# Substitutions in an antibody Fv modelled against Cas2

Target, the CRISPR-associated endoribonuclease Cas2 from Gammaproteobacteria: MAQPIIIYAVCFDISDDRIRRNVGKILLGYGDRVQESVFEIAVKTPYQLHQLIGQLRPLLEESDKLRFYRLCANCREQSHVIGEGRIADWPNAIIIC

Starting Fv, heavy and light variable domains: VH: QVQLQQSGAELVRPGTSVKISCKASGYNFTKHGMGWVKQRPGHGLEWIGDIWPLNGNANYNEKFKGKATLTADTSSSTAYMQLSSLTSEDSAVYFCATEDGDDEYWGQGTTLTVSS VL: DIQMTQSSSSFSVSLGDRTTITCKASEDIESYLAWFQQKPGNAPRLLISGASDLTTGVPSRFSGSGSGKDYTLSITSLQTEDVATYYCQQQMQPPLTFGGGTKLEIK

A model of the two together, with the target as the first chain:
Amino acid sequence: MAQPIIIYAVCFDISDDRIRRNVGKILLGYGDRVQESVFEIAVKTPYQLHQLIGQLRPLLEESDKLRFYRLCANCREQSHVIGEGRIADWPNAIIIC
Amino acid sequence: QVQLQQSGAELVRPGTSVKISCKASGYNFTKHGMGWVKQRPGHGLEWIGDIWPLNGNANYNEKFKGKATLTADTSSSTAYMQLSSLTSEDSAVYFCATEDGDDEYWGQGTTLTVSS
Amino acid sequence: DIQMTQSSSSFSVSLGDRTTITCKASEDIESYLAWFQQKPGNAPRLLISGASDLTTGVPSRFSGSGSGKDYTLSITSLQTEDVATYYCQQQMQPPLTFGGGTKLEIK
């Protein structure tokens, strides 16, 4: 395996309910909602991230905020959860359908 | 079993348009991008672009903007490529292919011949 | 655009021999490179992704290596069914460009 899957935490602040729902539907195609406005997603290549960004950008208004934070494997292993939930675990490049 | 079944060969006149279909089965059509590739004899493979079927968002190679239009119909699990203002340079075999699954699947190809 | 160059357009190899096919990118593509095999009359077949990850069902005599801008596809113990044209494709950024192809023939 030359390149592992690429994991991101996706965090957004979107006030319009319809836009927020549509963003959520798209992000569910790449991973899981882990908090109300936070997804953990996986892509196999940087181009797949480009495709995802291209799907999201036309939905957003200028005041909307959406960020991708890359989560390397070591960083995920050292991350902590308080309360319910878990840090995303994608050890074998699994894309949940 | 994943299959991409493309529409049949087309013989068309210059200046017209054609729409090539790619019907997917055996996987969740909305979970994977669908790419399109052109192959002319002696010219190798050219990436035309792709589409995300769920929302119809398409990305194009700049060479094919204005020539190709990609669409998808999620109800029939079918992707389409329309080629407009056809010329002899558009005579080629065209393939659809999944881009982001665990395995990559290709359609059988659609031969387009543009002649007067 | 990232250009992909396969320096040899064709060559002949004896059955059972080892051969390598090279692919050079105009920019660092971080091993986001795929290799495809295409036989006449057929669609391309994915052999390798991520520069070195063999696709399910591809014989182990195929292997890929490289990093940065320089990549190779190796075929050990060449078989008659390996007669084909081989293409590399970068998957780093659009347009997802292919190399020009390398046709492999048996002596």
């Amino acid at each position: 395996m030359a390149q592992p899957i690429i994991i991101y935490a996706v965090c957004f602040d979107i006030s319009d309910d319809r836009i927020r729902r549509n963003v959520g539907k798209i992000l569910l195609g790449y991973g899981d909602r882990v908090q109300e406005s936070v997804f953990e997603i996986a892509v196999k290549t940087p181009y797949q991230l480009h495709q995802l960004i291209g799907q999201l950008r036309p939905l957003l208004e200028e005041s909307d905020k959406l960020r991708f934070y890359r989560l390397c494997a070591n960083c995920r292993e050292q991350s902590h959860v308080i309360g319910e939930g878990r840090i995303a675990d994608w050890p074998n490049a699994i894309i949940i359908c | 079993q994943v299959q991409l079944q493309q529409s049949g060969a087309e013989l068309v006149r210059p200046g017209t348009s054609v729409k090539i279909s790619c019907k997917a089965s055996g996987y969740n059509f909305t979970k994977h991008g669908m790419g399109w590739v052109k192959q002319r004899p002696g010219h190798g493979l050219e990436w035309i672009g792709d589409i995300w079927p769920l929302n119809g968002n398409a990305n194009y190679n700049e060479k094919f903007k204005g020539k190709a239009t990609l669409t998808a119909d999620t109800s029939s699990s079918t992707a389409y490529m329309q080629l407009s203002s056809l010329t002899s340079e558009d005579s080629a075999v065209y393939f659809c292919a999944t881009e982001d699954g665990d395995d990559e699947y290709w359609g059988q190809g659609t031969t387009l011949t543009v002649s007067s | 655009d990232i250009q992909m160059t396969q320096s040899s357009s064709s060559f002949s190899v004896s059955l059972g021999d080892r051969t390598t096919i090279t692919c050079k990118a105009s920019e660092d593509i971080e091993s986001y490179l795929a290799w495809f095999q295409q036989k006449p009359g057929n669609a391309p077949r994915l052999l390798i992704s991520g520069a070195s990850d063999l696709t399910t069902g591809v014989p182990s005599r195929f292997s890929g290596s490289g990093s940065g801008k320089d990549y190779t596809l190796s075929i050990t113990s060449l078989q008659t069914e390996d007669v084909a044209t081989y293409y590399c494709q970068q998957q780093m950024q659009p347009p997802l460009t292919f190399g020009g192809g390398t046709k492999l023939e048996i002596k």

The site centres on the target helix bearing Y47, Q51 and Q55, together with the preceding K44–T45 loop and the N-terminal segment. Initially, the heavy and light chains surround target Y47, heavy CDR-H2 lies along the helix, heavy CDR-H3 meets K44, and the light chain reaches A2 and Q3.

All structures and binding changes are computational predictions, unconfirmed by measurement. Numbering is sequential along each chain rather than by an antibody scheme, and residues not labelled heavy or light belong to the target. Each variant is made from and compared with the parent, the best design so far.

## Heavy N55T/N57Y

In CDR-H2, heavy N55 only grazes target I26 and Q55, while heavy N57 hydrogen-bonds to the G54 backbone. Predicted binding under the paired substitutions is improved, and the variant becomes the parent.

The threonine packs on I26 and hydrogen-bonds to Q55, plausibly using its methyl and hydroxyl groups respectively. The tyrosine trades the backbone bond for packing along Q51, G54 and Q55, where glycine leaves room for a ring. Heavy N59 gains a hydrogen bond to Y47 and heavy E99 loses one to Q51. Neither substitution can be credited alone.

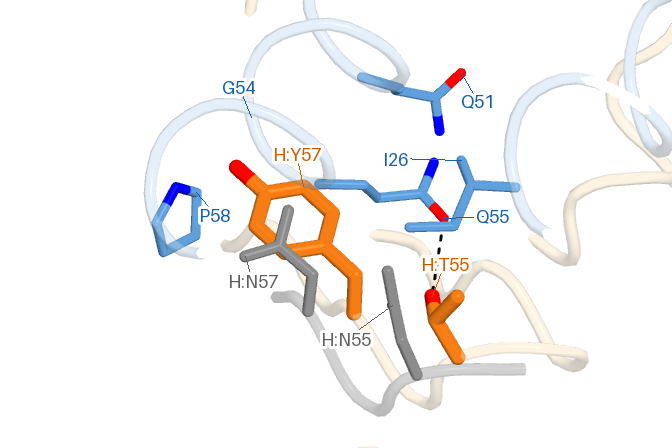
Heavy N55T/N57Y beside target I26, Q51, G54, Q55 and P58, with old side chains gray, new ones orange and target residues blue. The close-ups each come from a single predicted structure, whose polar contacts are dashed; some don't hold up in repeat predictions, and the text doesn't count them.

## Light D53S

Light D53, in CDR-L2, rests against target A2. The prediction flags this substitution as probably neutral for affinity, so the parent stays.

Serine keeps the A2 contact, and heavy D100 adds a backbone hydrogen bond to K44. The aspartate's charge apparently contributes little here.

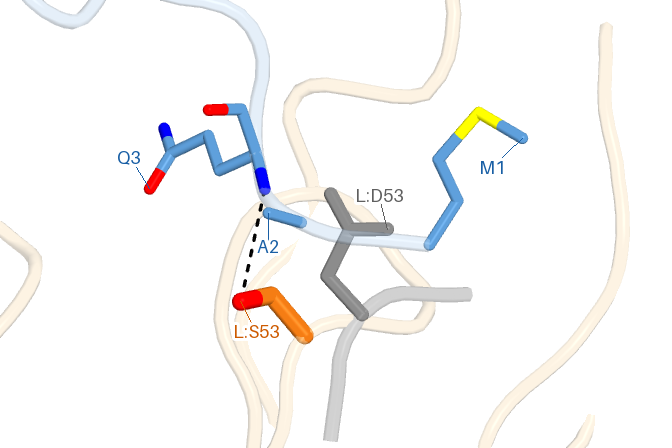
Light D53S beside target M1, A2 and Q3.

## Heavy W52S with light M92Y/Q93K/P94G

Heavy W52 packs on target Y30 and Q55. In CDR-L3, light M92 packs on P46 and forms a main-chain hydrogen bond with Y47, light Q93 skims Y47, and light P94 lies against Y47 and H50. Together, the substitutions yield a much tighter predicted binder, which is carried forward.

The serine gives up Y30 but hydrogen-bonds to Q55. The tyrosine keeps the methionine's contacts, while the lysine and glycine only brush Y47. Heavy L54 gains packing on I26, the K44 salt bridge passes from heavy D102 to heavy E99, and heavy Y57 and heavy N59 lose contacts with Q51 and Y47, respectively. These contacts do not explain so large a gain. Less bulk and a more flexible CDR-L3 may let the Fv seat better.

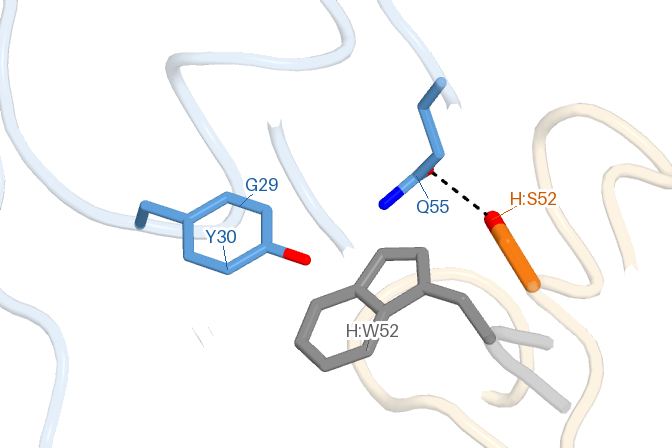
Heavy W52S beside target G29, Y30 and Q55.

## Light G50L/G94L

Light G50, in CDR-L2, makes slight contact with target A2 and Q3, as light G94 does with Y47. Modelled binding by the double-leucine variant trails far behind the parent's, and it is dropped.

No reliable pose emerges. Either leucine could crowd the interface or restrict a backbone conformation that glycine permits.

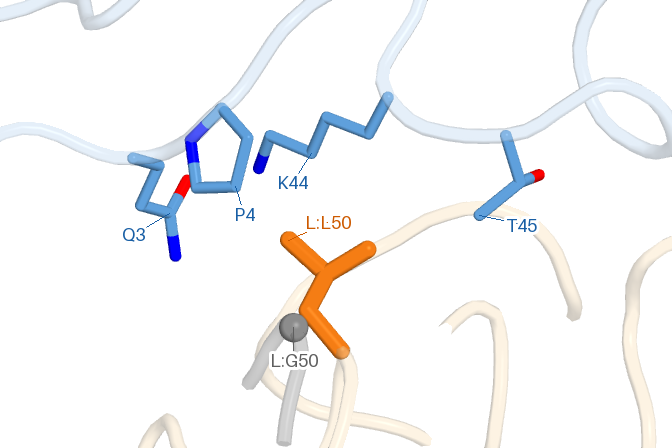
Light G50L with target Q3, P4, K44 and T45.

## Light G94L

Here only light G94, at the edge of target Y47, is replaced. The computed effect on target engagement is a large reduction, and the parent is kept.

The pose is again uncertain. This substitution suffices for a loss like the preceding one, leaving the effect of light G50L unknown. Because proline was accommodated here earlier, the cause may involve loop shape as well as bulk.

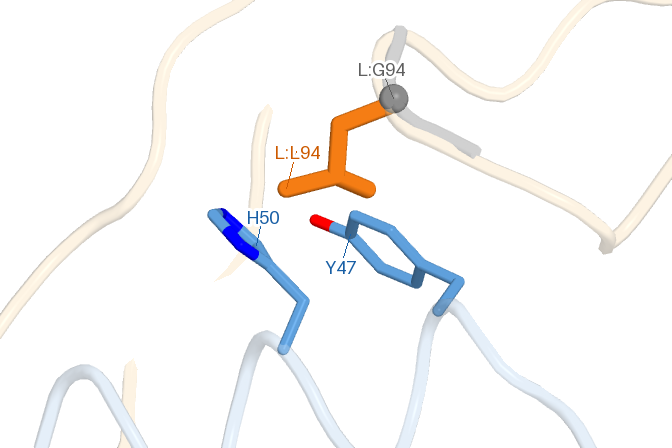
Light G94L near target Y47 and H50, with the variant laid onto the parent's pose.

## Heavy T55V with light Q91D/Y92F/G94I

Heavy T55 packs on target I26 and hydrogen-bonds to Q55. Light Q91 makes a backbone hydrogen bond to T45, light Y92 engages P46 and Y47, and light G94 grazes Y47. Predicted binding under these substitutions is severely impaired, and none is retained.

The complex cannot be placed with confidence. Replacing light G94 is a likely contributor, although valine also removes the hydroxyl available to Q55 and aspartate brings a charge into the interface.

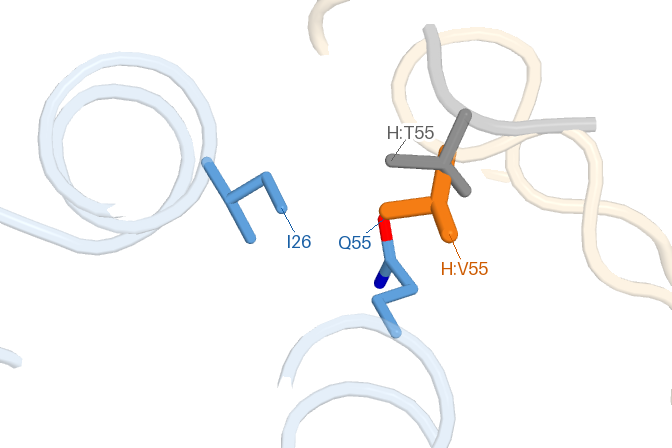
Heavy T55V near target I26 and Q55, with the variant laid onto the parent's pose.

## Heavy A58T

Heavy A58, in CDR-H2, has no persistent target contact. The variant is flagged as having little predicted effect on affinity, and the parent stands.

Threonine likewise stays clear of the target, which probably explains the tolerance. Heavy E99 hydrogen-bonds to Q51 and yields the K44 salt bridge to heavy D102, suggesting that either acid can serve.

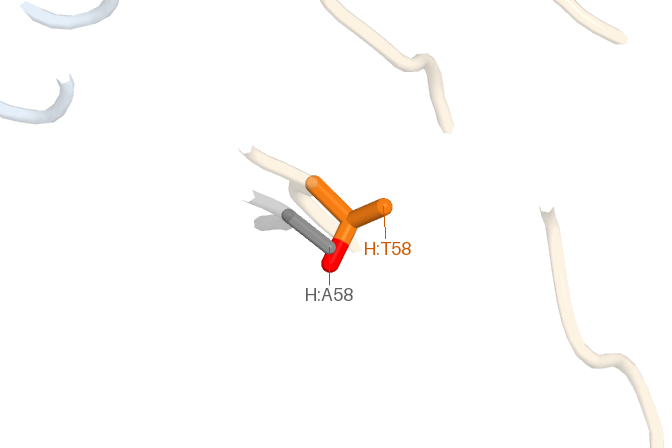
Heavy A58T, with no target residue close enough to be drawn.

## Light D53Y

In the current parent, light D53 makes only glancing contact with target A2 and Q3. Tyrosine at this position yields a tighter binder in the model, and the variant becomes the parent.

The ring packs along M1, A2, Q3 and P4. Heavy D102 gains packing on A2 and light S49 a hydrogen bond to Q3, while heavy L54 loses packing on K25. A broad aromatic face likely supports the N-terminal segment in a way that neither aspartate nor serine can.

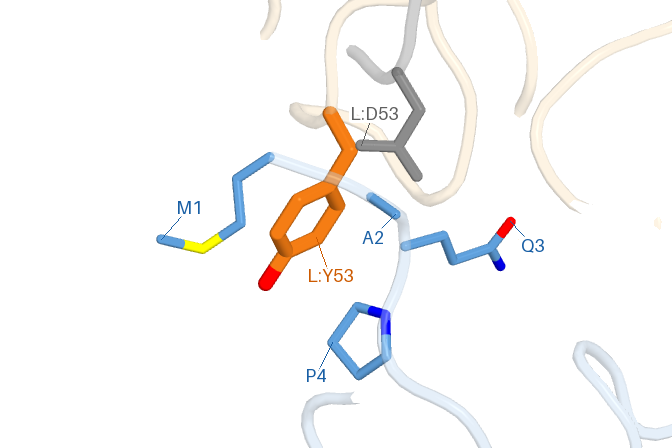
Light D53Y beside target M1, A2, Q3 and P4.

## Heavy L54M with light Y32H/G50L/L96A

Heavy L54 brushes target K25 and I26, and light G50 brushes Q3. Light Y32, in CDR-L1, packs on I6, T45 and P46, and light L96, in CDR-L3, on Y47. Computed binding by this variant falls far short of the parent's, so it is set aside.

No dependable pose is obtained. Histidine and alanine would shrink two packing surfaces and leucine could crowd Q3, but these effects cannot be separated.

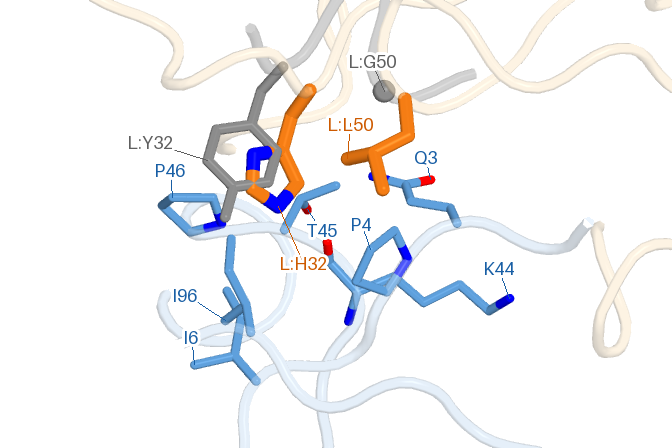
Light Y32H/G50L near target Q3, P4, I6, K44, T45, P46 and I96, with the variant laid onto the parent's pose.

## Heavy K31D/N59P with light S49D/Y53W

Heavy K31 has no lasting target contact, and heavy N59 skims Y47, H50 and Q51. The framework residue light S49 hydrogen-bonds to Q3, and light Y53 covers M1 through P4. Predicted target engagement is greatly reduced, and the parent remains.

The heavy-chain aspartate grazes G29 and the proline packs on Q51. The light-chain aspartate loses the Q3 bond, merely brushing P4 and K44. Tryptophan packs on P4 and target I94 instead of M1 through Q3. A weakened hold on the N-terminus may outweigh the new packing, though proline could also strain CDR-H2.

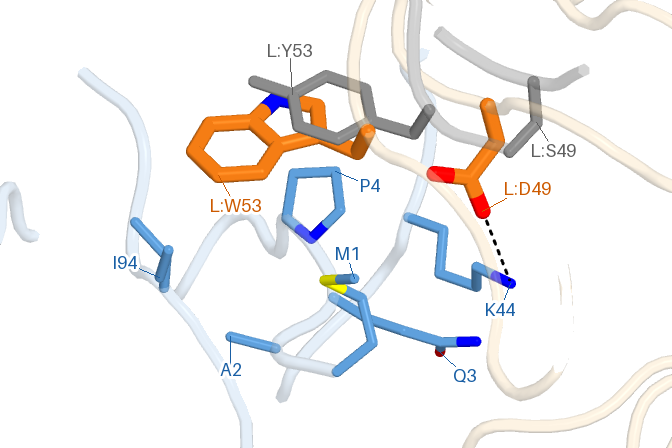
Light S49D/Y53W with target M1 through P4, K44 and I94.

## Heavy T55L/Y57Q with light Y92L/G94L

Heavy T55 engages target I26 and Q55, and heavy Y57 lies on G54, Q55 and P58. Light Y92 holds P46 and Y47, with light G94 just reaching Y47. Modelled binding under this combination is strongly impaired, and it is discarded.

The heavy-chain leucine packs on N22, I26 and L59 but cannot hydrogen-bond to Q55, and the glutamine loses G54. Light L92 preserves the tyrosine's contacts. Light L94 does fit against Y47 and H50 here, but heavy W47 and heavy D50 lose their hold on Y47. The leucine may thus disturb the seating of that ring, although the other substitutions could contribute.

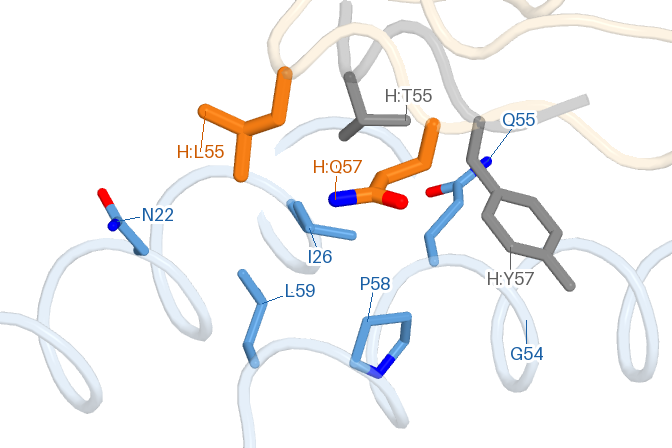
Heavy T55L/Y57Q with target N22, I26, G54, Q55, P58 and L59.

## Heavy Y57N/G101T with light Y53D/Q91L

Heavy Y57 packs on target G54, Q55 and P58, and heavy G101 makes a backbone hydrogen bond to K44. Light Y53 spans M1 through P4, while light Q91 skirts T45 through Y47. The prediction flags an affinity loss, leaving the parent in place.

The asparagine loses P58, the threonine loses the K44 bond, and the leucine remains peripheral. The aspartate bonds only to the A2 backbone, and light S49 releases Q3. Undoing the favorable light D53Y probably accounts for part of the decline.

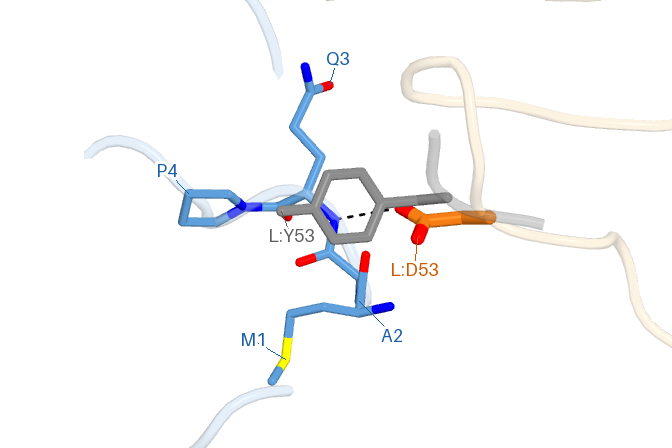
Light Y53D beside target M1, A2, Q3 and P4.

## Heavy M34I with light Y53S

Heavy M34, in CDR-H1, makes no steady contact, whereas light Y53 lines the target's N-terminus. The pair yields a looser predicted binder and is not kept.

The isoleucine also stays off the target. The serine packs only on Q3, and heavy D102 loses A2. Lost aromatic coverage is the likelier cause, though an indirect effect of the isoleucine is not excluded.

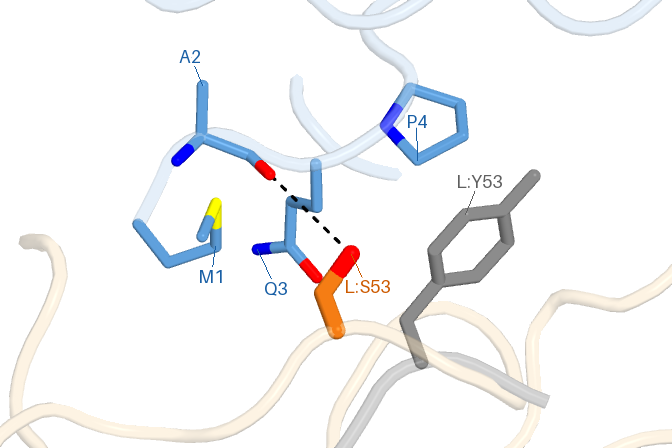
Light Y53S with target M1, A2, Q3 and P4.

## Heavy S52L with light Y32S

Heavy S52 hydrogen-bonds to target Q55, and light Y32 packs on I6, T45 and P46. Expected binding by this variant trails that of the parent, which is retained.

The leucine packs on Q51 and Q55 without a hydrogen bond. The new serine scarcely reaches P46, and light Y53 loses M1. Either the missing hydroxyl at Q55 or the space vacated by the ring could be responsible.

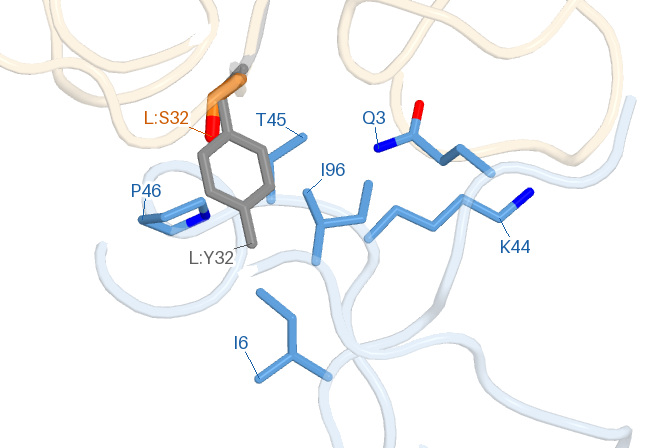
Light Y32S with target Q3, I6, K44, T45, P46 and I96.

## Heavy T55S with light L96S

Heavy T55 packs on target I26 and hydrogen-bonds to Q55, while light L96 packs on Y47. Computed target engagement drops sharply, so neither substitution is adopted.

Heavy S55 packs on K25 and I26 but loses Q55 despite keeping a hydroxyl. Light S96 still contacts Y47, yet heavy D50 loses that ring and heavy S52 loses its Q55 bond. The threonine's methyl and the leucine's nonpolar bulk may help position the surrounding polar contacts.

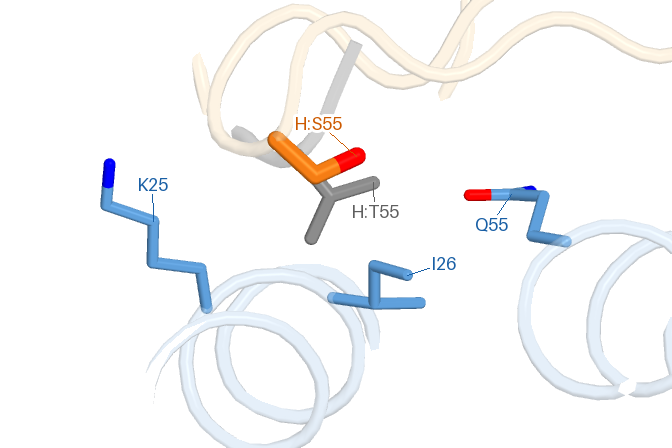
Heavy T55S with target K25, I26 and Q55, the parent laid onto the variant's pose.

## Heavy M34I/S52W with light Y53S/K93Q

Heavy M34 lies off the target, heavy S52 bonds to Q55, light Y53 covers M1 through P4, and light K93 grazes Y47. Predicted binding under these substitutions is greatly impaired, and the parent is unchanged.

The tryptophan packs on G29, Y30 and Q55 and hydrogen-bonds to Q55. The serine bonds to the A2 and Q3 backbone but loses M1 and P4, while the isoleucine and glutamine change no direct contacts. Heavy M34I with light Y53S gave a smaller loss, which suggests an added cost from heavy S52W, light K93Q or both. The contacts do not reveal why.

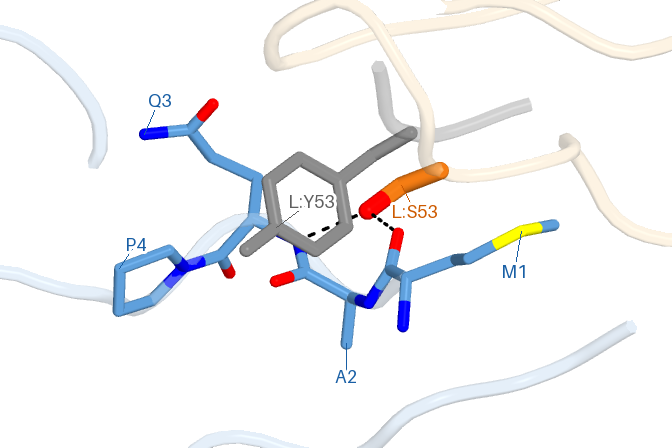
Light Y53S near target M1, A2, Q3 and P4.

## Final design and preferences of the site

The best design carries heavy W52S/N55T/N57Y and light D53Y/M92Y/Q93K/P94G. Its interface is confidently modelled, and it is predicted to bind far better than the starting Fv.

Final sequence: VH: QVQLQQSGAELVRPGTSVKISCKASGYNFTKHGMGWVKQRPGHGLEWIGDISPLTGYANYNEKFKGKATLTADTSSSTAYMQLSSLTSEDSAVYFCATEDGDDEYWGQGTTLTVSS VL: DIQMTQSSSSFSVSLGDRTTITCKASEDIESYLAWFQQKPGNAPRLLISGASYLTTGVPSRFSGSGSGKDYTLSITSLQTEDVATYYCQQQYKGPLTFGGGTKLEIK

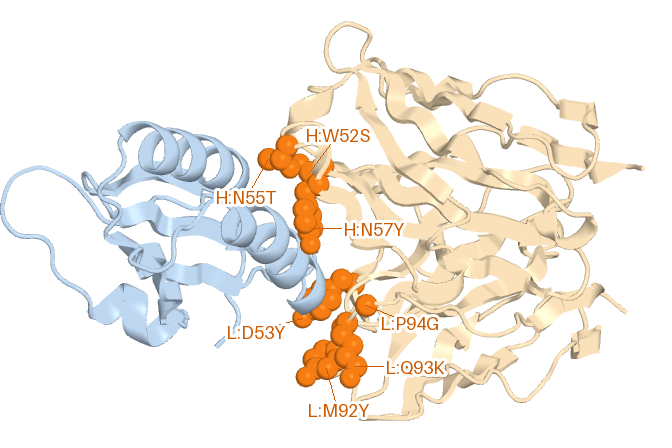
The final complex, with the target pale blue, the binder pale orange and side chains that differ from the start as orange spheres.

The predictions favor an enclosed target Y47, with nonpolar packing from heavy W47 and light L96, a hydrogen bond from heavy D50 and a main-chain bond from light Y92. Along the helix, they favor small hydroxyl residues at Q55 (heavy S52 and heavy T55, the latter also packing on I26) and a ring, heavy Y57, over G54 and P58. Target K44 is met by the backbone of heavy G101 and a CDR-H3 acid. Light Y32 covers I6, T45 and P46, and light Y53 lines the N-terminus while light S49 bonds to Q3.

The clearest preferences, each isolated by a single substitution, are tyrosine over aspartate at light 53 and glycine over leucine at light 94. The others rest on modelled contacts and combined substitutions. On that evidence, the predictions disfavor bulky residues at light 94 and heavy 52, replacing heavy T55, and shrinking light Y32, light Y53 or light L96.